# Editing a nanobody against a helix-turn-helix protein

The starting design is a 122-residue nanobody modelled against an HTH cro/C1-type domain-containing protein from Hyphomicrobiales. All structures and binding outcomes here are predictions, with no experimental measurements behind them.

Target: MLTTGYQLAAARALIGMDQATLATLANVSADTIQSLEASKHEAIGGPVQSVKAVQTALEKEGVEFLNHGQPGVRLKNGAEGSGSITVEELTSENDE

Starting design: QVQLVESGGGSVQAGGSLRLSCAASGSGIYVRVMGWYRQAPGKQRELVAAITSIGSPAYADFVKGRFTISRDNAKNTVYLQMNSLKPEDTAVYYCKASVLDLDTGEGAEAYWGQGTQVTVSS

Predicted complex (target, then binder):
């Protein structure tokens, strides 16, 4: 389950997707993506429908959200690229 | 090392069509998201269209209905079919590819082409 801003930023980094592209795929504004990621290590705020749309778009692209112990992300089995990223390894400065 | 080679730009009359191509090359690479951005003089670079490795397209609001993005994963090549072109579409169009290095397993890095000029005259 997508629960933190860093988890969202990590998911985008795994698949190499910028905020503008994700916003379009999830049918939300780019400002919405920026606001969700601004929560960093804190719980994501914002409308439940928007958070679900963003999570669904990323899951379609092969992202799995992990929440046992701490928030994390990985690519599903069979997806190209096989990395897991912990929330602490990612910064928003790498978002182009 | 990753190289992006763009082609297909040029000059066209309003209402005309152009097709842009961009091929990503390199050893040991996996290309995730590919796309097209544009920059007109004095403006910021903006998303035109992007397509994920599974073929999910994303279009900026200003281009939906006129442009079609597609990709050939075997060739790591993305295409942008631009129809019903308007003078407002005049810009340098840049290919962007997010490339994962399969040897490291790290997240994808963004690479940009050199840009190709598209000019639409009325």
């Amino acid at each position: 389950m997508l629960t933190t801003g860093y988890q969202l930023a990590a998911a985008r980094a795994l698949i190499g997707m910028d905020q503008a592209t994700l916003a379009t795929l999830a049918n939300v504004s780019a400002d919405t993506i920026q606001s969700l990621e601004a929560s960093k290590h804190e719980a994501i705020g914002g409308p439940v429908q928007s958070v679900k749309a963003v999570q669904t778009a990323l899951e379609k692209e092969g992202v799995e959200f992990l929440n046992h112990g701490q928030p994390g992300v990985r690519l599903k089995n069979g997806a190209e690229g096989s990395g897991s990223i912990t929330v602490e390894e990612l910064t928003s400065e790498n978002d182009e | 090392q990753v190289q992006l080679v763009e082609s297909g730009g040029g000059s066209v009359q309003a209402g005309g069509s152009l097709r842009l191509s961009c091929a990503a090359s390199g050893s040991g690479i996996y290309v995730r998201v590919m796309g097209w951005y544009r920059q007109a003089p004095g403006k910021q670079r903006e998303l035109v269209a992007a397509i994920t490795s599974i073929g999910s397209p994303a279009y900026a609001d200003f281009v939906k209905g006129r442009f079609t993005i597609s990709r050939d994963n075997a060739k790591n090549t993305v295409y942008l079919q631009m129809n019903s072109l308007k003078p407002e579409d005049t810009a340098v169009y840049y290919c962007k590819a997010s490339v994962l290095d399969l040897d490291t397993g790290e997240g994808a890095e963004a690479y940009w082409g050199q840009g190709t000029q598209v000019t639409v005259s009325s």

Numbering is sequential along each chain, not by an antibody scheme. In CDR1, Arg32 and Val33 lie against the target's Ile15 and Met17. In CDR2, Thr52, Ile54 and Ser56 surround target Glu61, while Ala50 and Ala58, with framework Leu47, cover the helix running from target Ala20 to Leu25. Framework Tyr37 and CDR3 Lys96 engage target Asp18, and CDR3 Ser98 meets target Gly16.

Each candidate is built on and compared with the working design, the best so far. Every edit is to the binder.

## A110Y

Ala110 in CDR3 has no lasting contact with the target. Variant A110Y is predicted to be affinity-lowering. It yields no reliable pose, so the cause is uncertain, and the starting design is kept.

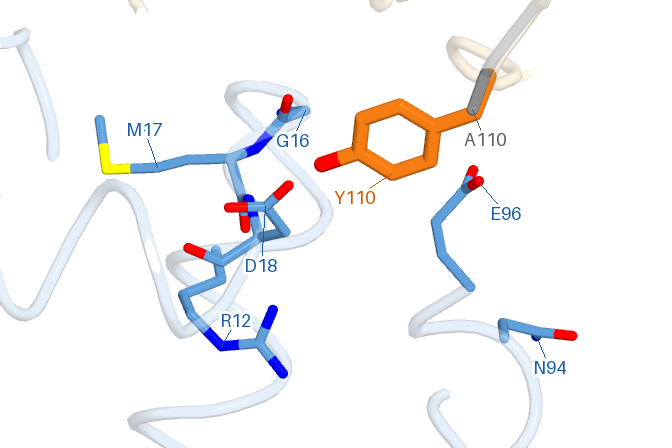
A110Y near target Arg12, Gly16 and Asp18, with the old side chain gray, the new one orange and target residues blue. Here and below, any dashes link polar atoms that lie close in one sampled model; the discussion ignores those that don't recur across predictions.

## R32N, V33E and A50L

Arg32 lies against target Ile15 and hydrogen-bonds to the Glu61 backbone, while Val33 and Ala50 touch target Met17 and Thr21. Think of this trio as a large downgrade to predicted binding. The complex cannot be modelled with confidence. Three contacting side chains change together, so none can be singled out.

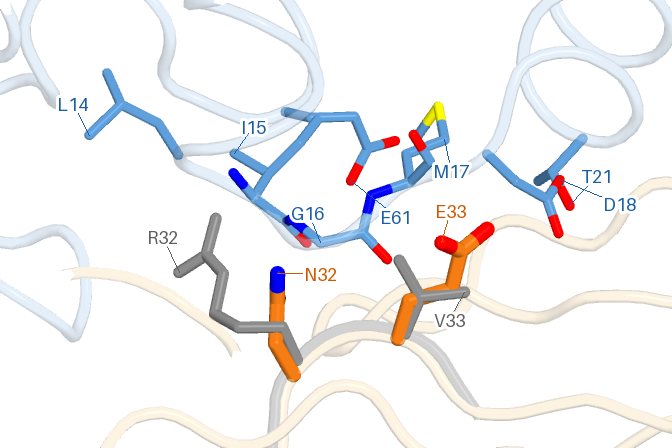
R32N and V33E near target Ile15, Met17 and Glu61.

## V33Y

Val33 makes a nonpolar contact with target Met17. All told, the V33Y variant is expected to bind more weakly. No dependable pose emerges; an aromatic ring may be too large for the space valine fills.

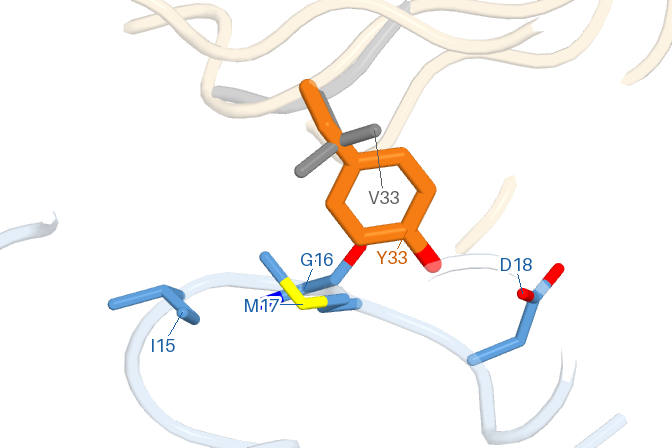
V33Y beside target Gly16 and Met17.

## S56N, A58P and A110V

Ser56 hydrogen-bonds to target Glu61, Ala58 rests on target Thr24 and Leu25, and Ala110 has no regular partner. This candidate is predicted to lower affinity, and its placement is uncertain. Disturbing the CDR2 contacts is a plausible cause, but the edits are not separated.

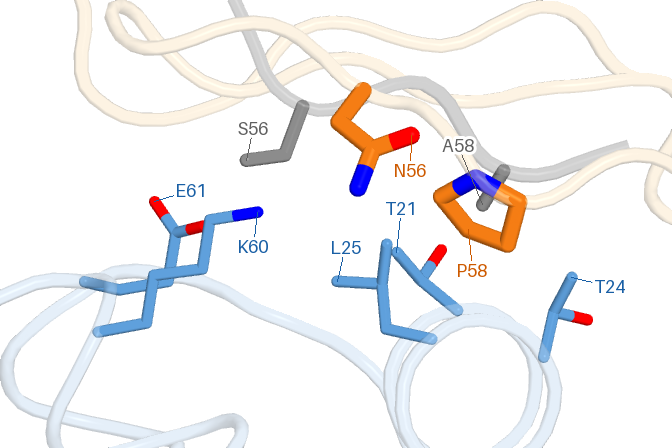
A58P and S56N near target Thr24, Leu25 and Glu61.

## L100R

Leu100 in CDR3 makes no persistent target contact. Think of L100R as a major downgrade to modelled binding. There is no trustworthy pose, and the contacts do not explain the loss. The leucine may help support the loop's shape.

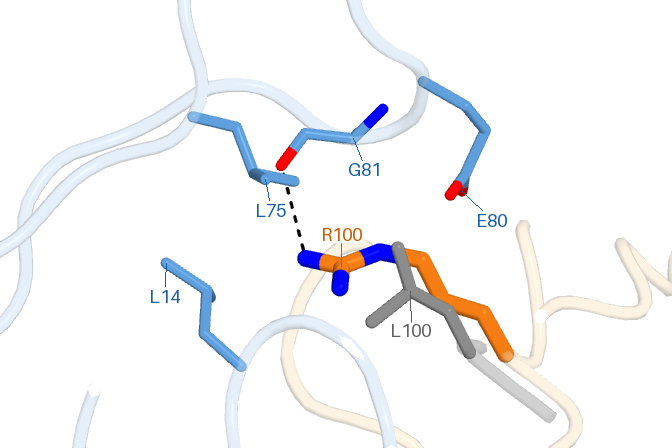
L100R with target Leu14, Leu75 and Glu80.

## S56K

The Ser56 hydroxyl bonds to target Glu61. All told, the S56K variant is predicted to bind more weakly, with no well-defined pose. Lysine complements glutamate in charge, but is probably too long to take over a short-range hydrogen bond.

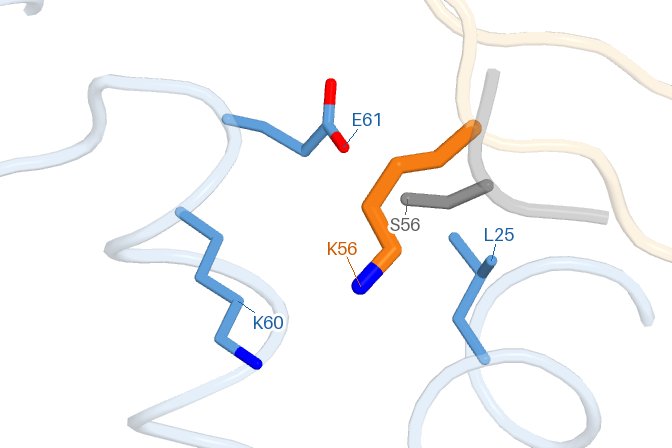
S56K with target Leu25, Lys60 and Glu61.

## G107D

Gly107 in CDR3 grazes target Ala13 and Ile85. Variant G107D is computed to be strongly affinity-lowering. Its pose is unresolved, but a carboxylate beside these nonpolar residues would likely lose water without gaining a partner.

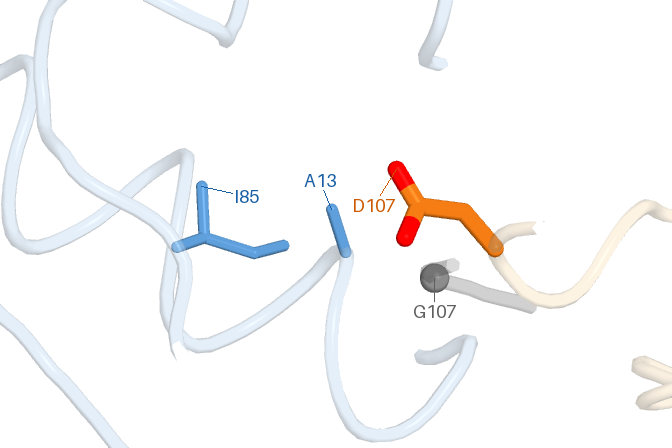
G107D near target Ala13 and Ile85.

## S56V

This edit replaces the serine bonded to target Glu61 with a branched, nonpolar residue. Think of S56V as a downgrade to predicted binding. No convincing pose results. Valine is compact but its side chain cannot donate a hydrogen bond, suggesting that modest size is not enough.

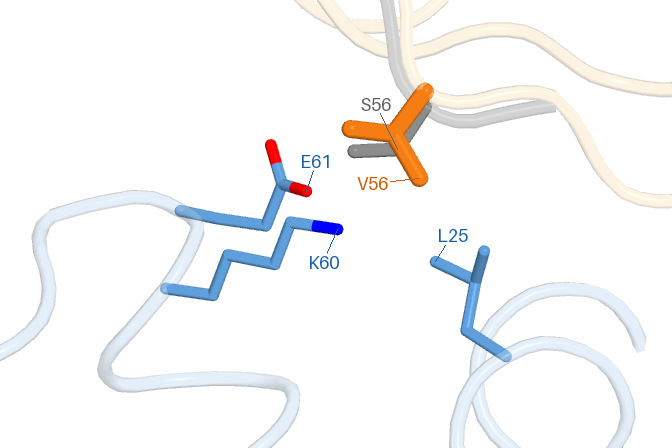
S56V with target Leu25, Lys60 and Glu61.

## Y30W

Tyr30 in CDR1 only brushes target Glu80. All told, the Y30W variant is expected to bind about as well. Tryptophan skims target Leu75 instead, apparently trading one marginal contact for another. The starting design remains the working design.

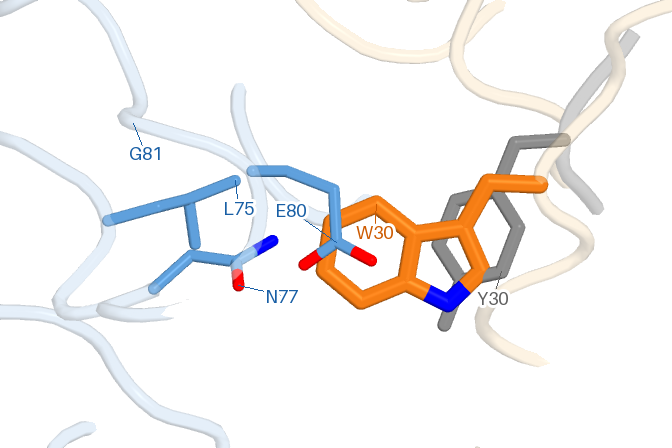
Y30W near target Leu75 and Glu80.

## Y30F

This edit removes the hydroxyl from the same tyrosine at the fringe of target Glu80. Variant Y30F is predicted to be affinity-enhancing and becomes the working design. Phe30 has no stable contact itself, but binder Arg32 gains a hydrogen bond to the target's Leu14 backbone. The benefit may therefore be indirect, through a small shift in CDR1.

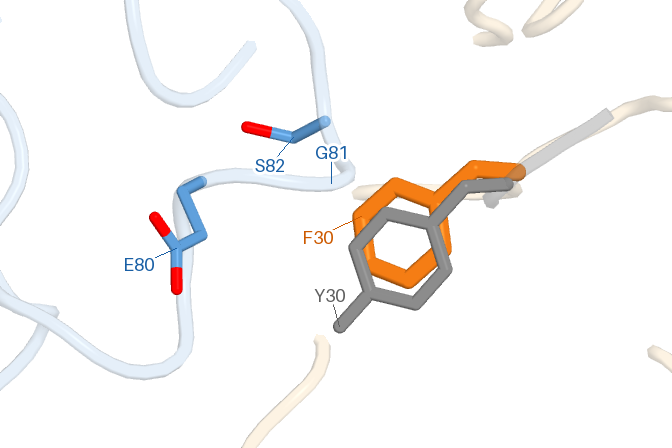
Y30F with target Glu80, Gly81 and Ser82.

## T52S, S56K and P57H

Thr52 and Ser56 both hydrogen-bond to target Glu61, and Pro57 lightly touches target Leu25. Think of this combination as a steep downgrade to predicted binding. It has no reliable pose. S56K is unfavorable alone in the starting design, and the share of the other edits is unknown.

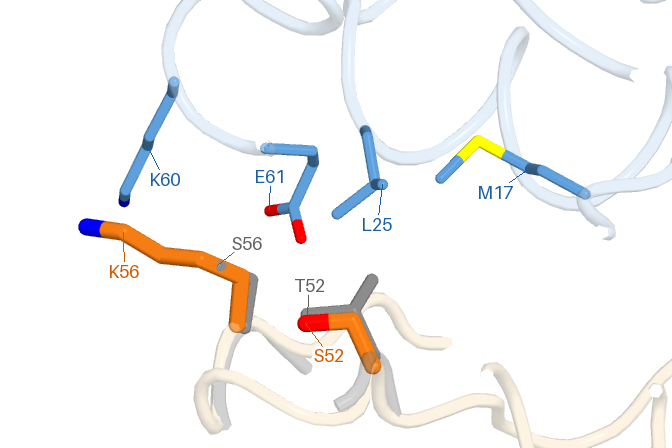
S56K and T52S near target Leu25, Lys60 and Glu61.

## R32W, V33H and K96H

In the working design, Arg32 bonds to the backbone of target Ala13 and Leu14 and lies along Ile15 and Gly16. Val33 touches target Gly16 and Met17, and Lys96 forms a salt bridge with target Asp18. All told, this variant is predicted to bind far more weakly, and its placement is unclear. Histidine, shorter and mostly neutral, is probably a poor substitute in the salt bridge, though that edit is not isolated.

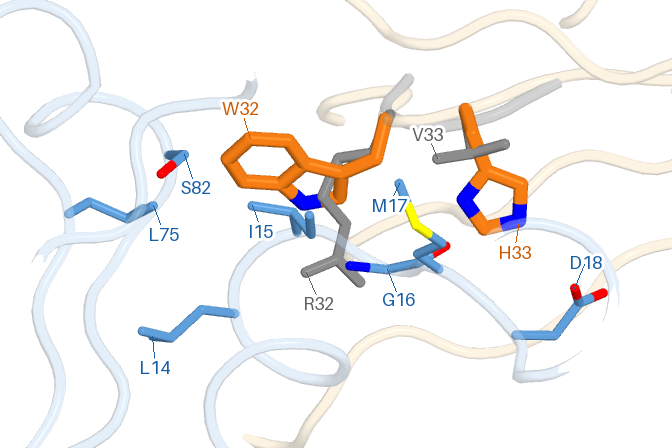
R32W and V33H near target Ile15, Gly16 and Met17.

## R32W

Here only Arg32, with its bonds to the target backbone, is replaced. Variant R32W is computed to be strongly affinity-lowering, again without a dependable pose. This edit alone is thus enough for a large loss. A rigid indole presumably cannot match arginine's reach and multiple hydrogen-bond donors.

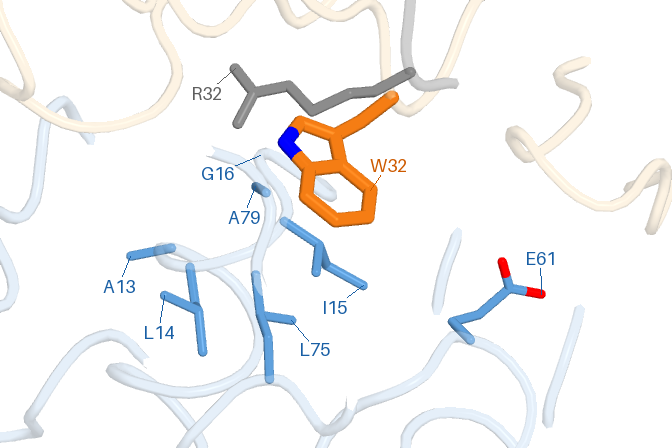
R32W with target Ala13, Leu14, Ile15 and Gly16.

## L102G

Leu102 in CDR3 makes only glancing contact with target Gly81. Think of L102G as a downgrade to expected binding. Glycine has no consistent contact, and the bond from binder Arg32 to target Leu14 disappears. The leucine may help hold neighboring loops in place.

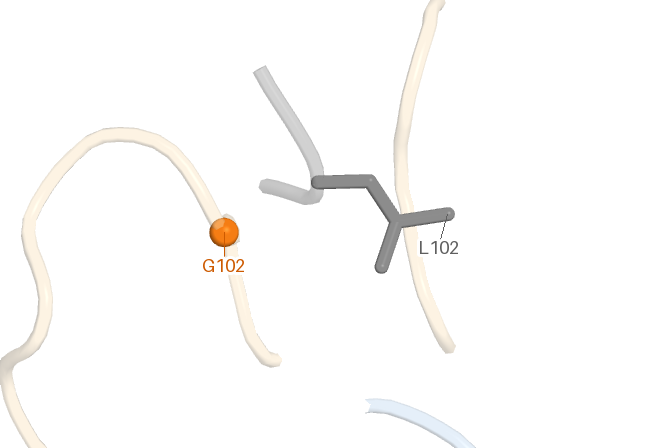
L102G, with no target residue close enough to be drawn.

## L102K

The same leucine, at the edge of target Gly81, becomes lysine. All told, the L102K variant is predicted to bind more weakly. Lysine finds no steady partner, and binder Arg32 again loses its bond to target Leu14. Since glycine and lysine behave alike, leucine's nonpolar bulk seems to be what matters.

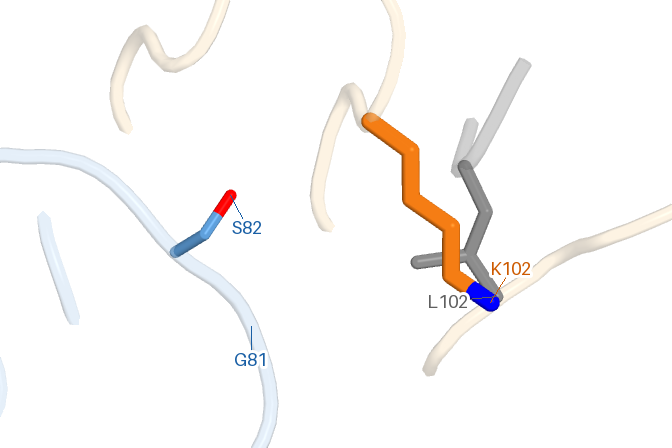
L102K near target Gly81 and Ser82.

## E106A, G107L and A108P

None of these CDR3 residues has a sustained target contact in the working design. The triple variant is predicted to be affinity-enhancing, and it becomes the working design, retaining Phe30. Leu107 now nestles against target Ala13, Leu14 and Leu90, and Pro108 against target Leu14 and Gly16, while Ala106 stays free.

The added nonpolar contact plausibly outweighs two losses: Arg32's bond to target Leu14 and Val33's contact with target Gly16. Proline may also stiffen the loop. A greasy patch would fit the earlier result with aspartate at 107, but no single edit can be credited.

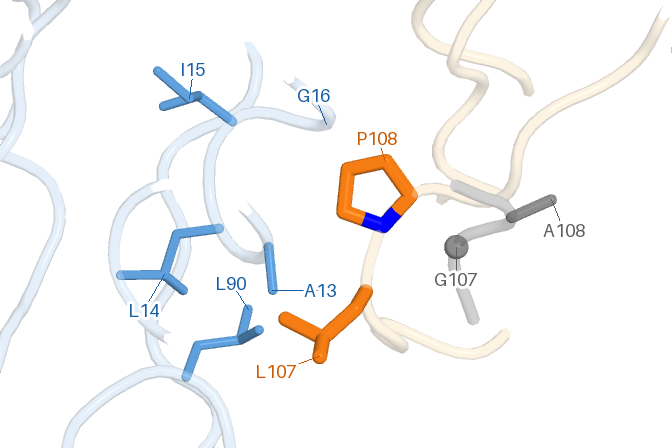
G107L and A108P with target Ala13, Leu14, Gly16 and Leu90.

## S56G

This edit removes the side chain that bonds Ser56 to target Glu61. Think of S56G as a downgrade to modelled binding. Glycine merely grazes target Leu25, and binder Ile54 loses contact with target Lys60. As with lysine and valine, the likely cost is the loss of a well-placed hydroxyl.

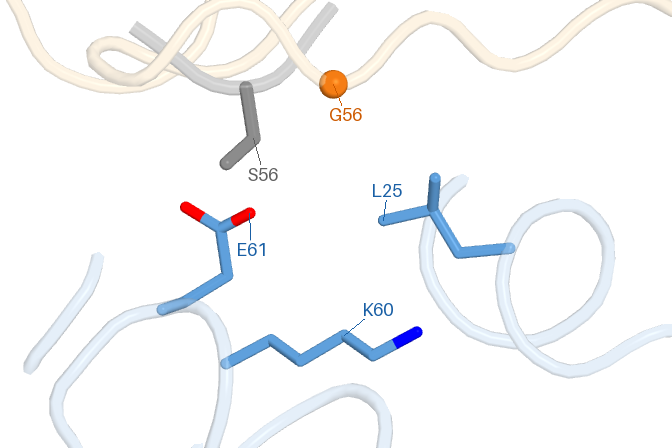
S56G with target Leu25, Lys60 and Glu61.

## F30Y

Phe30 now rests against target Ser82, and this edit restores its hydroxyl. All told, the F30Y variant is predicted to bind much the same, so Phe30 stays. Tyrosine leans on target Glu80 instead. Phenylalanine's earlier advantage seems to depend on the surrounding loops.

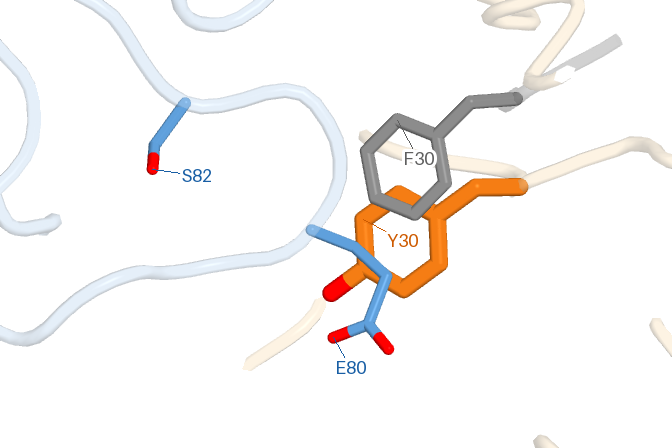
F30Y with target Glu80 and Ser82.

## S98E

Ser98 in CDR3 sits against target Gly16 and hydrogen-bonds to its backbone. Variant S98E is predicted to be strongly affinity-lowering and has no credible pose. Glutamate is probably too large for this close approach, and its carboxylate cannot donate a hydrogen bond.

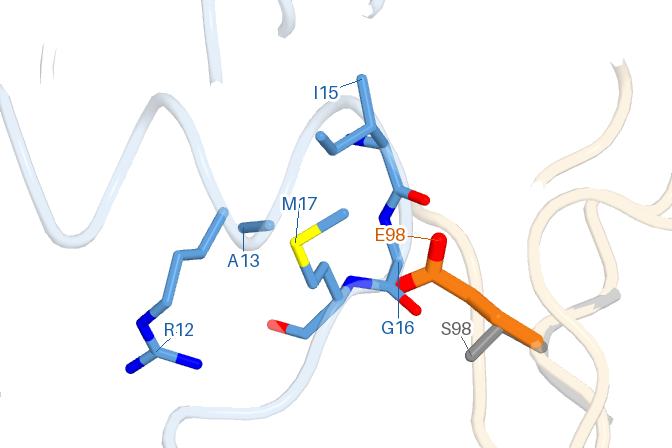
S98E near target Ile15, Gly16 and Met17.

## The final design

The best design carries Y30F, E106A, G107L and A108P. It is predicted to bind far better than the start, with moderate confidence in the modelled interface.

Final design: QVQLVESGGGSVQAGGSLRLSCAASGSGIFVRVMGWYRQAPGKQRELVAAITSIGSPAYADFVKGRFTISRDNAKNTVYLQMNSLKPEDTAVYYCKASVLDLDTGALPEAYWGQGTQVTVSS

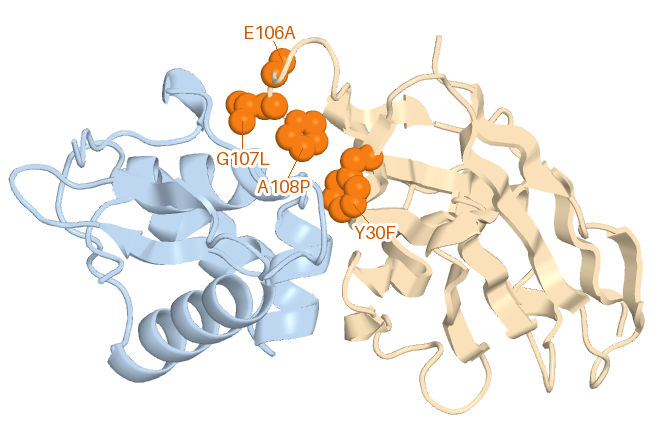
The whole final complex, with the target pale blue, the binder pale orange and side chains that differ from the start as orange spheres.

## What this target wants from a binder

The predictions favor a polar core with nonpolar contacts around it. Binder Arg32 reaches the target backbone, finally at Ile15, and the small Ser98 fits against target Gly16. Tyr37 and Lys96 supply a hydrogen bond and a positive charge to target Asp18, while the short hydroxyl side chains of Thr52 and Ser56 serve target Glu61. Of these, positions 32, 56 and 98 have support from single edits.

Around them, the models favor compact Val33 on target Met17, and retain Leu47, Ala50 and Ala58 along the target helix and Ile54 by target Lys60. Nonpolar Leu107 and Pro108, introduced together with Ala106, cover the patch around target Leu14. Position 30 accepts several aromatic rings.

The predictions disfavor large rings at binder positions 32, 33 and 110, acids at 98 and 107, and every tested replacement for Ser56. They also favor keeping Leu100 and Leu102, although neither makes much direct contact with the target.